Designing an antibody Fv against a Massilia heavy-metal-associated domain

An arginine on one of the target's helices was the most distinctive residue of this site, with loops from both chains of the starting antibody gathered around it. The target was a heavy-metal-associated domain-containing protein from Massilia, possibly just one domain of it.

Target sequence: MIAKVDFEVIGEEKMHCGGCETRVRFSLGRMPGVQEVVASAKTQRIAVVITPELVTAEQILATLKIAGFEARILS

Starting Fv: VH: QVQLQESGPGLVKPSETLSLTCSISGVSIGSQYLSWIRQSPGKGLEWIGYIILLGLAVYNPSLKSRLTISVDTSKNQFSLKITSVTAADTAVYYCASESIRSEPGLEYWGQGTPVTVSS VL: EIVLTQSPATLSVSPGGRASLSCRASQSVDSLVSWYQQKPGQAPRLVIYGDSNRATDISPRFSGSRSGTDFNLTISRMQSGDFAVYFCQQFDYQSSTFGQGTKLEIK

This is the structural model for those sequences.
């Protein structure tokens, strides 16, 4: 099963450049169950394709926080 | 300062289970990808797998059916088990870690522990 | 599986010289490469990560770069402590492989 989950970075620490986008892609893409990550510093949006049996949106939020980004689930 | 140290038996009989533990200090275990790597003269460096604190593990596909990597947060440790070992599993075993916050690169390494599989 | 091929197998450089070590990936993917130095009897030590970022306490004499599937480590003004075996590693999100190593020795 595949699901899409969208996030918005809401804290003071924002993605400012392609380097931040790359760090987010690898921080999330290395989690089992994450299949695709698109991160945009322009929109502060992160779109993630997941296998929901393996990983949850809450686990992704927790990993983003460890990576230095506070975010919220959009849908 | 960050320190990783491997521990476990240095000699394992064929067909038995190799079991190693890595103790971590100086960094939050929850902030790290926690990896096992082994090195032998015939195969060089071989990535075994990693785990994150949430219990999500990724394994080298060639070894996956025999591997378990787990974490014990109360002891600040993570472990490796390889079942049904053969002489091919003889190697120096390293634990290593890298920050979830940064791009991939194993910044912290244990000293390595040699394991021999022999009757 | 991505295979990393390092070249040359052995590189001889005079002290003060410049070394260039190559690592080639067998296919193009969205991967990042790290480089490690290993001396006899020691664990590998991270020198470069994310293709070109120097690790903590690594001299600016070390630099990393990429062009497509070719990755390079350059060491300028070689010092005695730089002679070692160097390994590249790639991480393609949920898999990883190491190159076979390049031995950097005194000429």

Every structure and binding effect described here was computed, not measured. Numbering runs sequentially along each chain rather than by an antibody scheme. Binder residues are marked VH or VL, and unmarked ones, like that arginine, R30, are the target's. Each variant was built on the best design so far, the reference, and compared with it.

The first variant combined VH S31T/S102G with VL D30N/F91Y. The two serines had grazed I66 and R23 respectively, VL D30 had formed a salt bridge with R25, and VL F91 had rested against R30. Together the swaps probably impaired binding, and they were dropped. VL N30 lost the salt bridge, VL Y91 stayed on R30, and the new VH residues made only glancing contacts. The lost charge pair may have mattered, but no swap was tested alone.

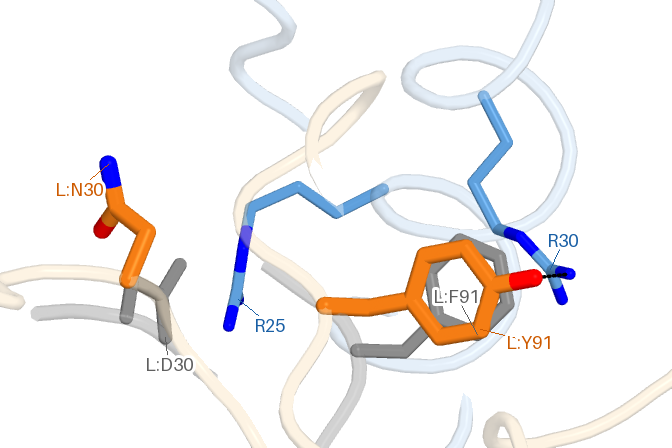
VL F91Y/D30N near target R25 and R30, with old side chains gray, new ones orange and target residues blue. Dashes in these pictures mark polar contacts in a single prediction; the text goes by what most predictions agree on, which may be fewer bonds.

VH E98D shortened the CDR-H3 acid that paired with R30. Predicted binding improved, and this became the reference. The aspartate kept the salt bridge, and VL L32 picked up a contact with T22. With one methylene fewer, aspartate may have held the same charge against the arginine with less flexibility.

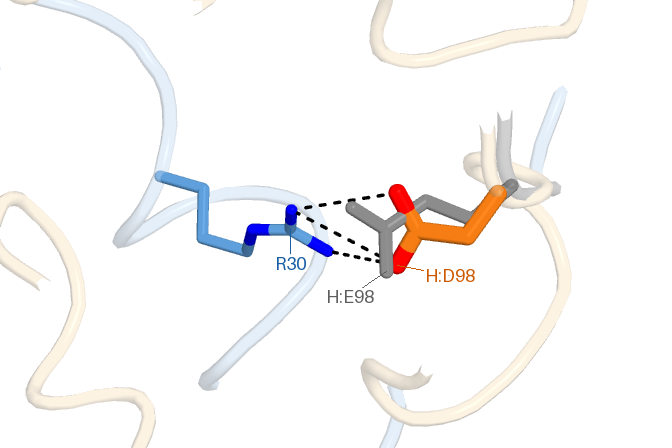
VH E98D beside target R30.

VH Y33F removed the hydroxyl from a CDR-H1 tyrosine that hydrogen-bonded to the S27 backbone and lay against R30. The modelled hold on the target was stronger, and the swap was kept. The phenylalanine pressed on both S27 and R30, VH I52 gained contacts with M31 and P32, and VL L32 left T22. A buried hydroxyl has to repay the cost of shedding water, and this one's hydrogen bond perhaps did not.

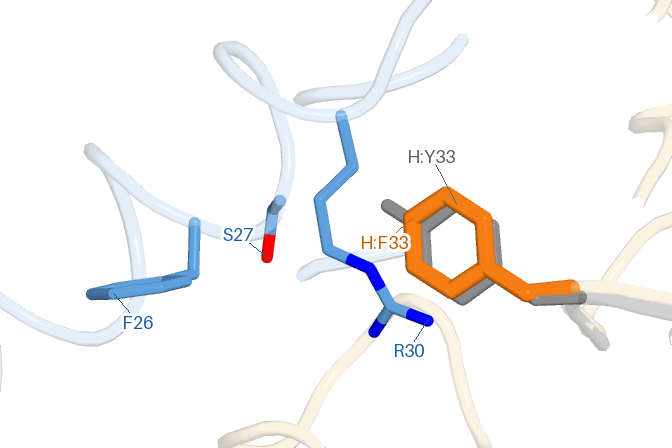
VH Y33F with target F26, S27 and R30.

Next came VH I52L/L54F/A57T with VL D30N. In CDR-H2, VH I52 had sat against M31 and P32, VH L54 had hydrogen-bonded through its backbone to Q59, and VH A57 had brushed P32. VL D30 still paired with R25. The combination appeared to boost predicted binding and became the reference. VH F54 laid its ring against Q59 and A62, while VH L52 and VH T57 made only light contact. The salt bridge went, VL Y93 moved from R25 to Q35, and VL Q94 settled against M31 and P32. The new packing may have outweighed the losses, though no single swap could be credited. Evidently a better design was possible without the R25 salt bridge.

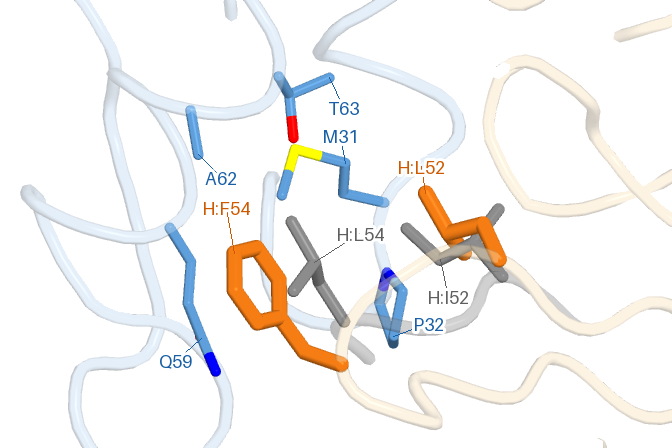
VH L54F/I52L with target M31, P32, Q59, A62 and T63.

VL L32M changed a CDR-L1 leucine that leaned on F26. Computed binding showed no real change, so the leucine stayed. Methionine kept F26 and also reached T22, but the cost of ordering a more flexible chain may have cancelled any gain.

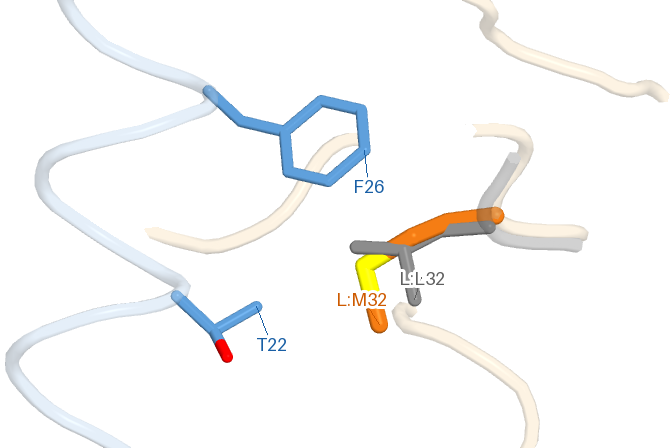
VL L32M with target T22 and F26.

VH I100H replaced a CDR-H3 isoleucine whose side chain met I66 and whose backbone hydrogen-bonded to S27. The predicted interaction was greatly weakened, and the swap was discarded. The variant could not be placed reliably on the target, leaving no new contacts to interpret. A flat, polar imidazole was plausibly a poor partner for the aliphatic I66.

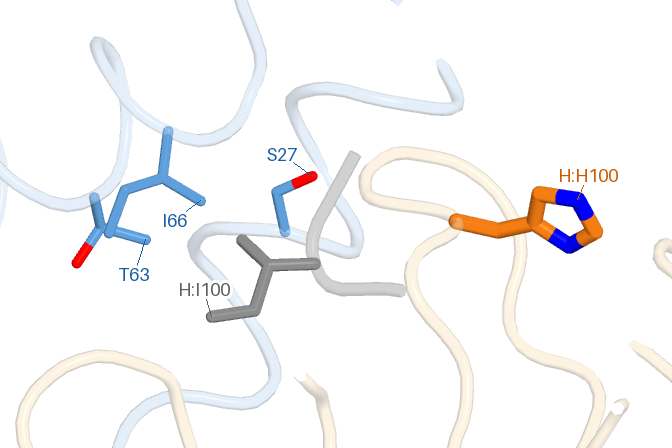
VH I100H laid onto the reference pose, with target S27, T63 and I66.

VL Y93K put lysine in place of a CDR-L3 tyrosine lying against G29 and Q35. It probably made little difference to binding, and the reference stood. The lysine formed a hydrogen bond to the Q35 backbone and a salt bridge with E36. Such bonds compete with water, so they may only have compensated for the ring's lost packing.

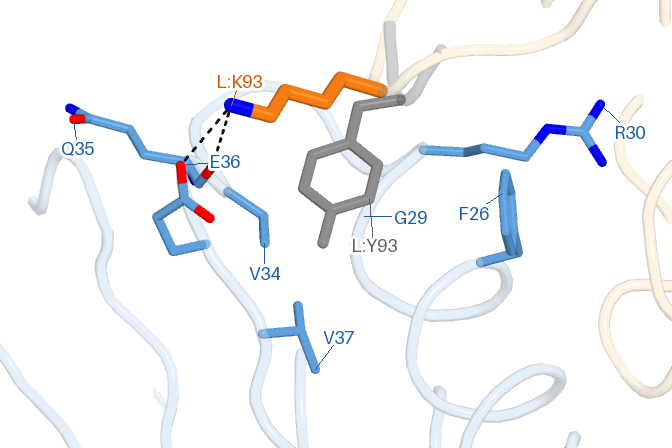
VL Y93K with nearby target residues, including G29, Q35 and E36.

VH Y50N changed a CDR-H2 tyrosine that both flanked R30 and hydrogen-bonded to its backbone. Predicted binding suffered, and the tyrosine was retained. Asparagine scarcely reached R30, and VL Q94 lost its packing against M31 and P32. Although it can form hydrogen bonds, asparagine was probably too short to do either of the tyrosine's jobs.

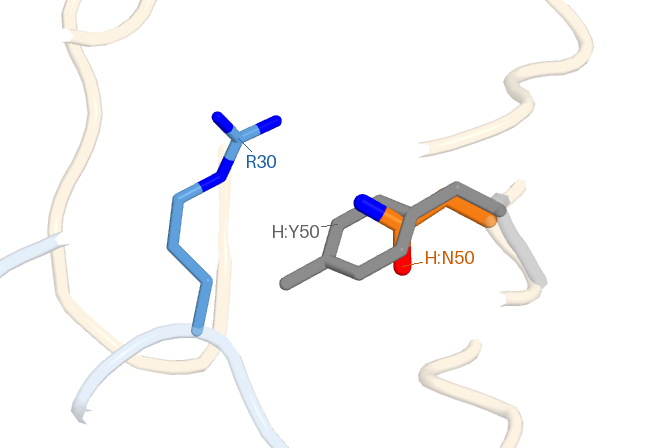
VH Y50N beside target R30.

VH E103D shortened a CDR-H3 glutamate that rested on T22 and R23. The modelled hold was essentially unchanged, and the swap was not adopted. Aspartate only skimmed those residues, which suggested that close packing there was worth little.

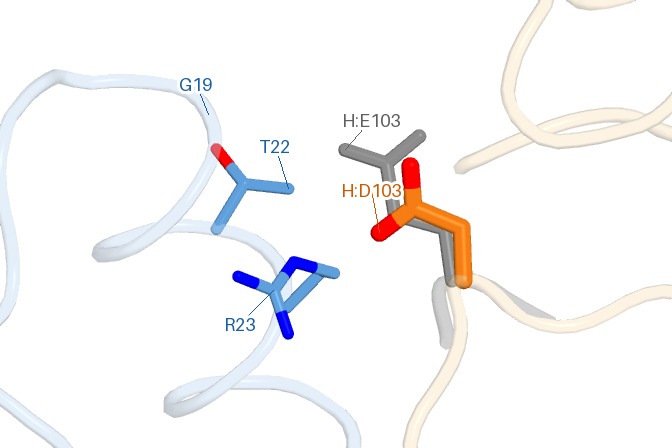
VH E103D with target G19, T22 and R23.

VH G30F added a large ring at a CDR-H1 glycine that had only fringe contact with I66. The swap appeared neutral in the predictions, so the glycine stayed. Phenylalanine engaged I66 no more closely, and its bulk presumably lay outside the interface.

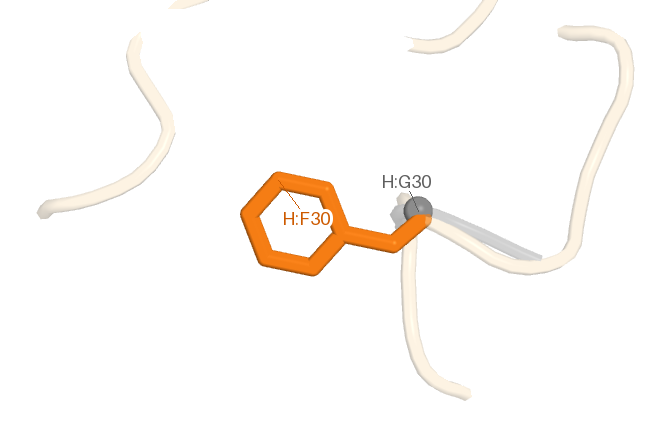
VH G30F, with no target residue near enough to be drawn.

VH F33D placed an acid where the phenyl ring had covered S27 and R30. Computed binding fell sharply, and the reference was kept. No dependable model of the complex emerged. An acid near an arginine can look attractive, but R30 already had VH D98 as a partner, and the swap likely traded useful packing for a charge that was costly to bury.

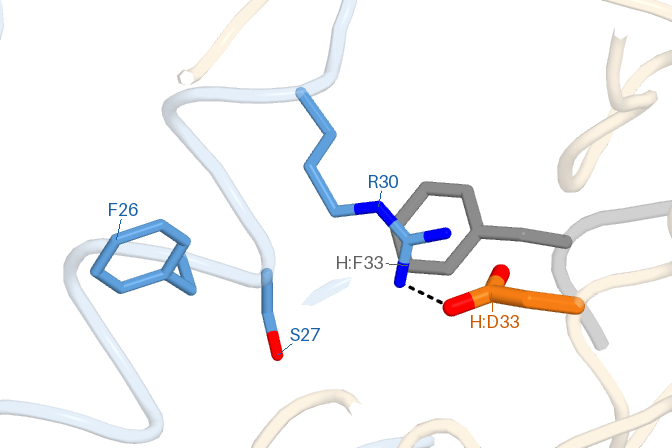
VH F33D with target F26, S27 and R30.

VH F54L restored the original leucine where the ring had contacted Q59 and A62. The predicted interaction was preserved, and with no gain the reference kept its phenylalanine. Leucine had no consistent target contact, while VL Y93 gained packing against E36 and a hydrogen bond to the V37 backbone. Either those contacts compensated or the ring contributed little, so it was unlikely to explain the earlier four-swap improvement by itself.

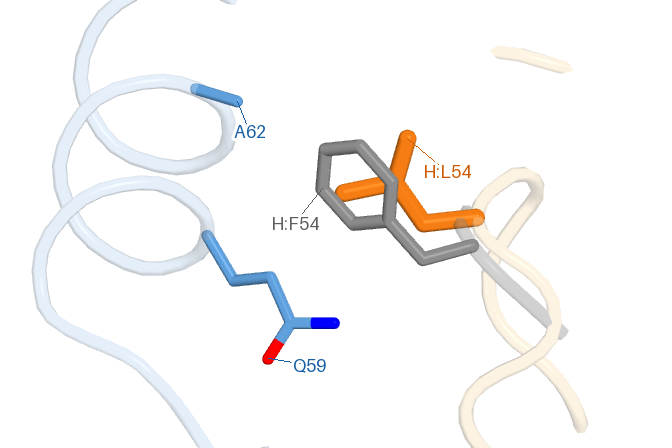
VH F54L with target Q59 and A62.

VH E103A removed both the charge and most of the length of the glutamate on T22 and R23. This probably left binding about where it was, and it was not carried forward. Alanine kept just a faint touch on R23. Taken with the aspartate variant, this implied that neither reach nor charge mattered much here, even beside a target arginine.

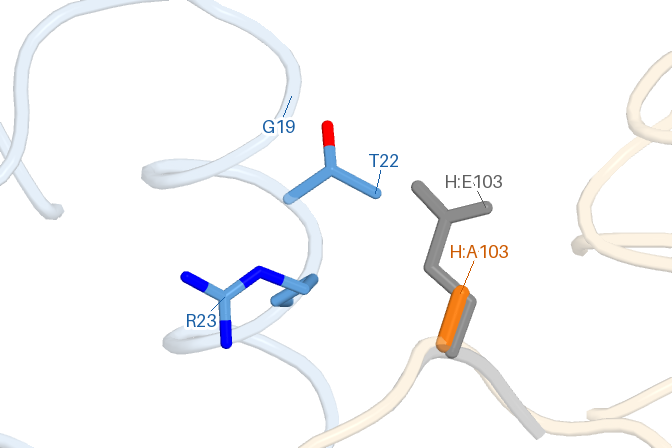
VH E103A with target G19, T22 and R23.

VH I100Q put an amide in place of the isoleucine that contacted I66 and bonded through its backbone to S27. Predicted binding suffered badly, and the isoleucine stayed. Glutamine kept both contacts, and the only loss elsewhere was between VL Y93 and Q35, so the contacts did not explain the size of the drop. Along with the histidine result, it suggested that the position needed a nonpolar side chain against I66.

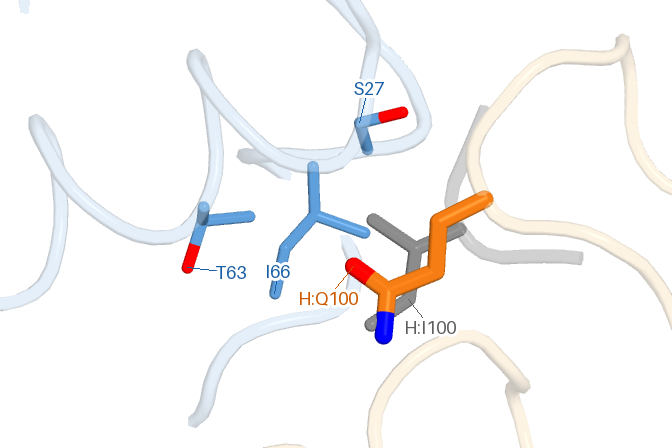
VH I100Q with target S27, T63 and I66.

VH F33L exchanged the ring on S27 and R30 for a branched aliphatic side chain. The modelled hold was far weaker, and the swap was rejected. Leucine still met R30 but no longer packed against S27. Contacts were also lost between VH E103 and R23, VL F91 and R30, and VL Y93 and Q35. Hydrophobicity alone seemed insufficient, and the four residues tried here pointed to a need for a flat aromatic ring, preferably without a hydroxyl.

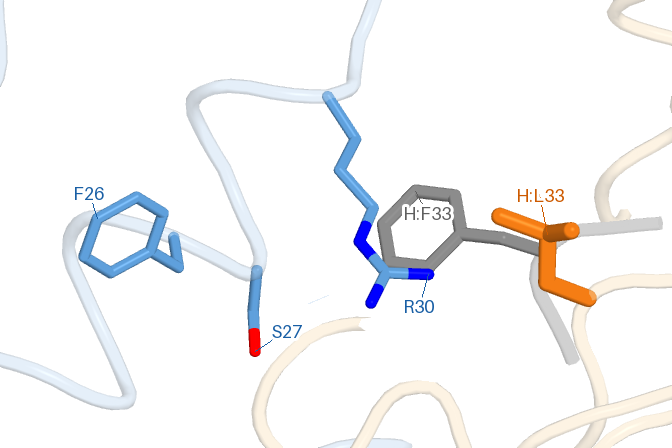
VH F33L with target F26, S27 and R30.

The best design overall was the fourth variant, carrying VH Y33F/I52L/L54F/A57T/E98D and VL D30N relative to the start. Its predicted binding was far better than that of the starting Fv, and its interface was modelled with confidence.

Final Fv: VH: QVQLQESGPGLVKPSETLSLTCSISGVSIGSQFLSWIRQSPGKGLEWIGYILLFGLTVYNPSLKSRLTISVDTSKNQFSLKITSVTAADTAVYYCASDSIRSEPGLEYWGQGTPVTVSS VL: EIVLTQSPATLSVSPGGRASLSCRASQSVNSLVSWYQQKPGQAPRLVIYGDSNRATDISPRFSGSRSGTDFNLTISRMQSGDFAVYFCQQFDYQSSTFGQGTKLEIK

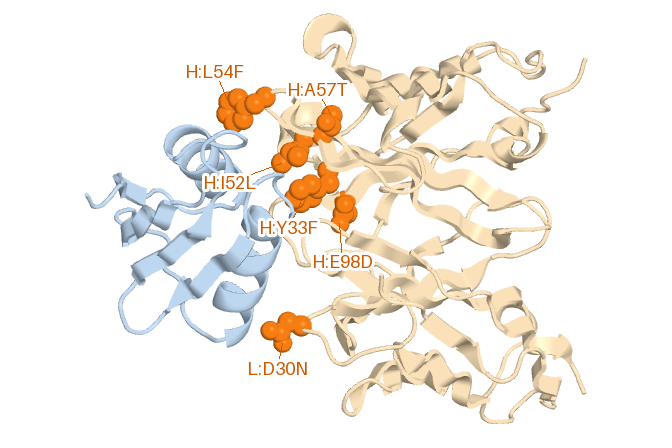
The whole final complex, with the target pale blue, the binder pale orange and side chains that differ from the start as orange spheres.

Above all, the predictions favored enclosing R30 with aromatic rings and a short acid: phenylalanine at VH 33, tyrosine at VH 50 reaching the arginine's backbone, and aspartate at VH 98. They also strongly favored the nonpolar isoleucine at VH 100, against I66, over the polar replacements tried. VL F91 and VH P104 completed the wall around R30, and VL Q94 hydrogen-bonded to the backbone of G29, M31 and V34, although none of these three binder residues was tested alone.

VH 30, VH 54, VH 103, VL 32 and VL 93 tolerated the swaps tried, and extra contacts there, even a new salt bridge, brought no predicted gain. The changes to avoid, by these predictions, were replacing the ring at VH 33 with an acid or an aliphatic chain, shrinking VH 50 to a small polar residue, and putting a polar side chain at VH 100.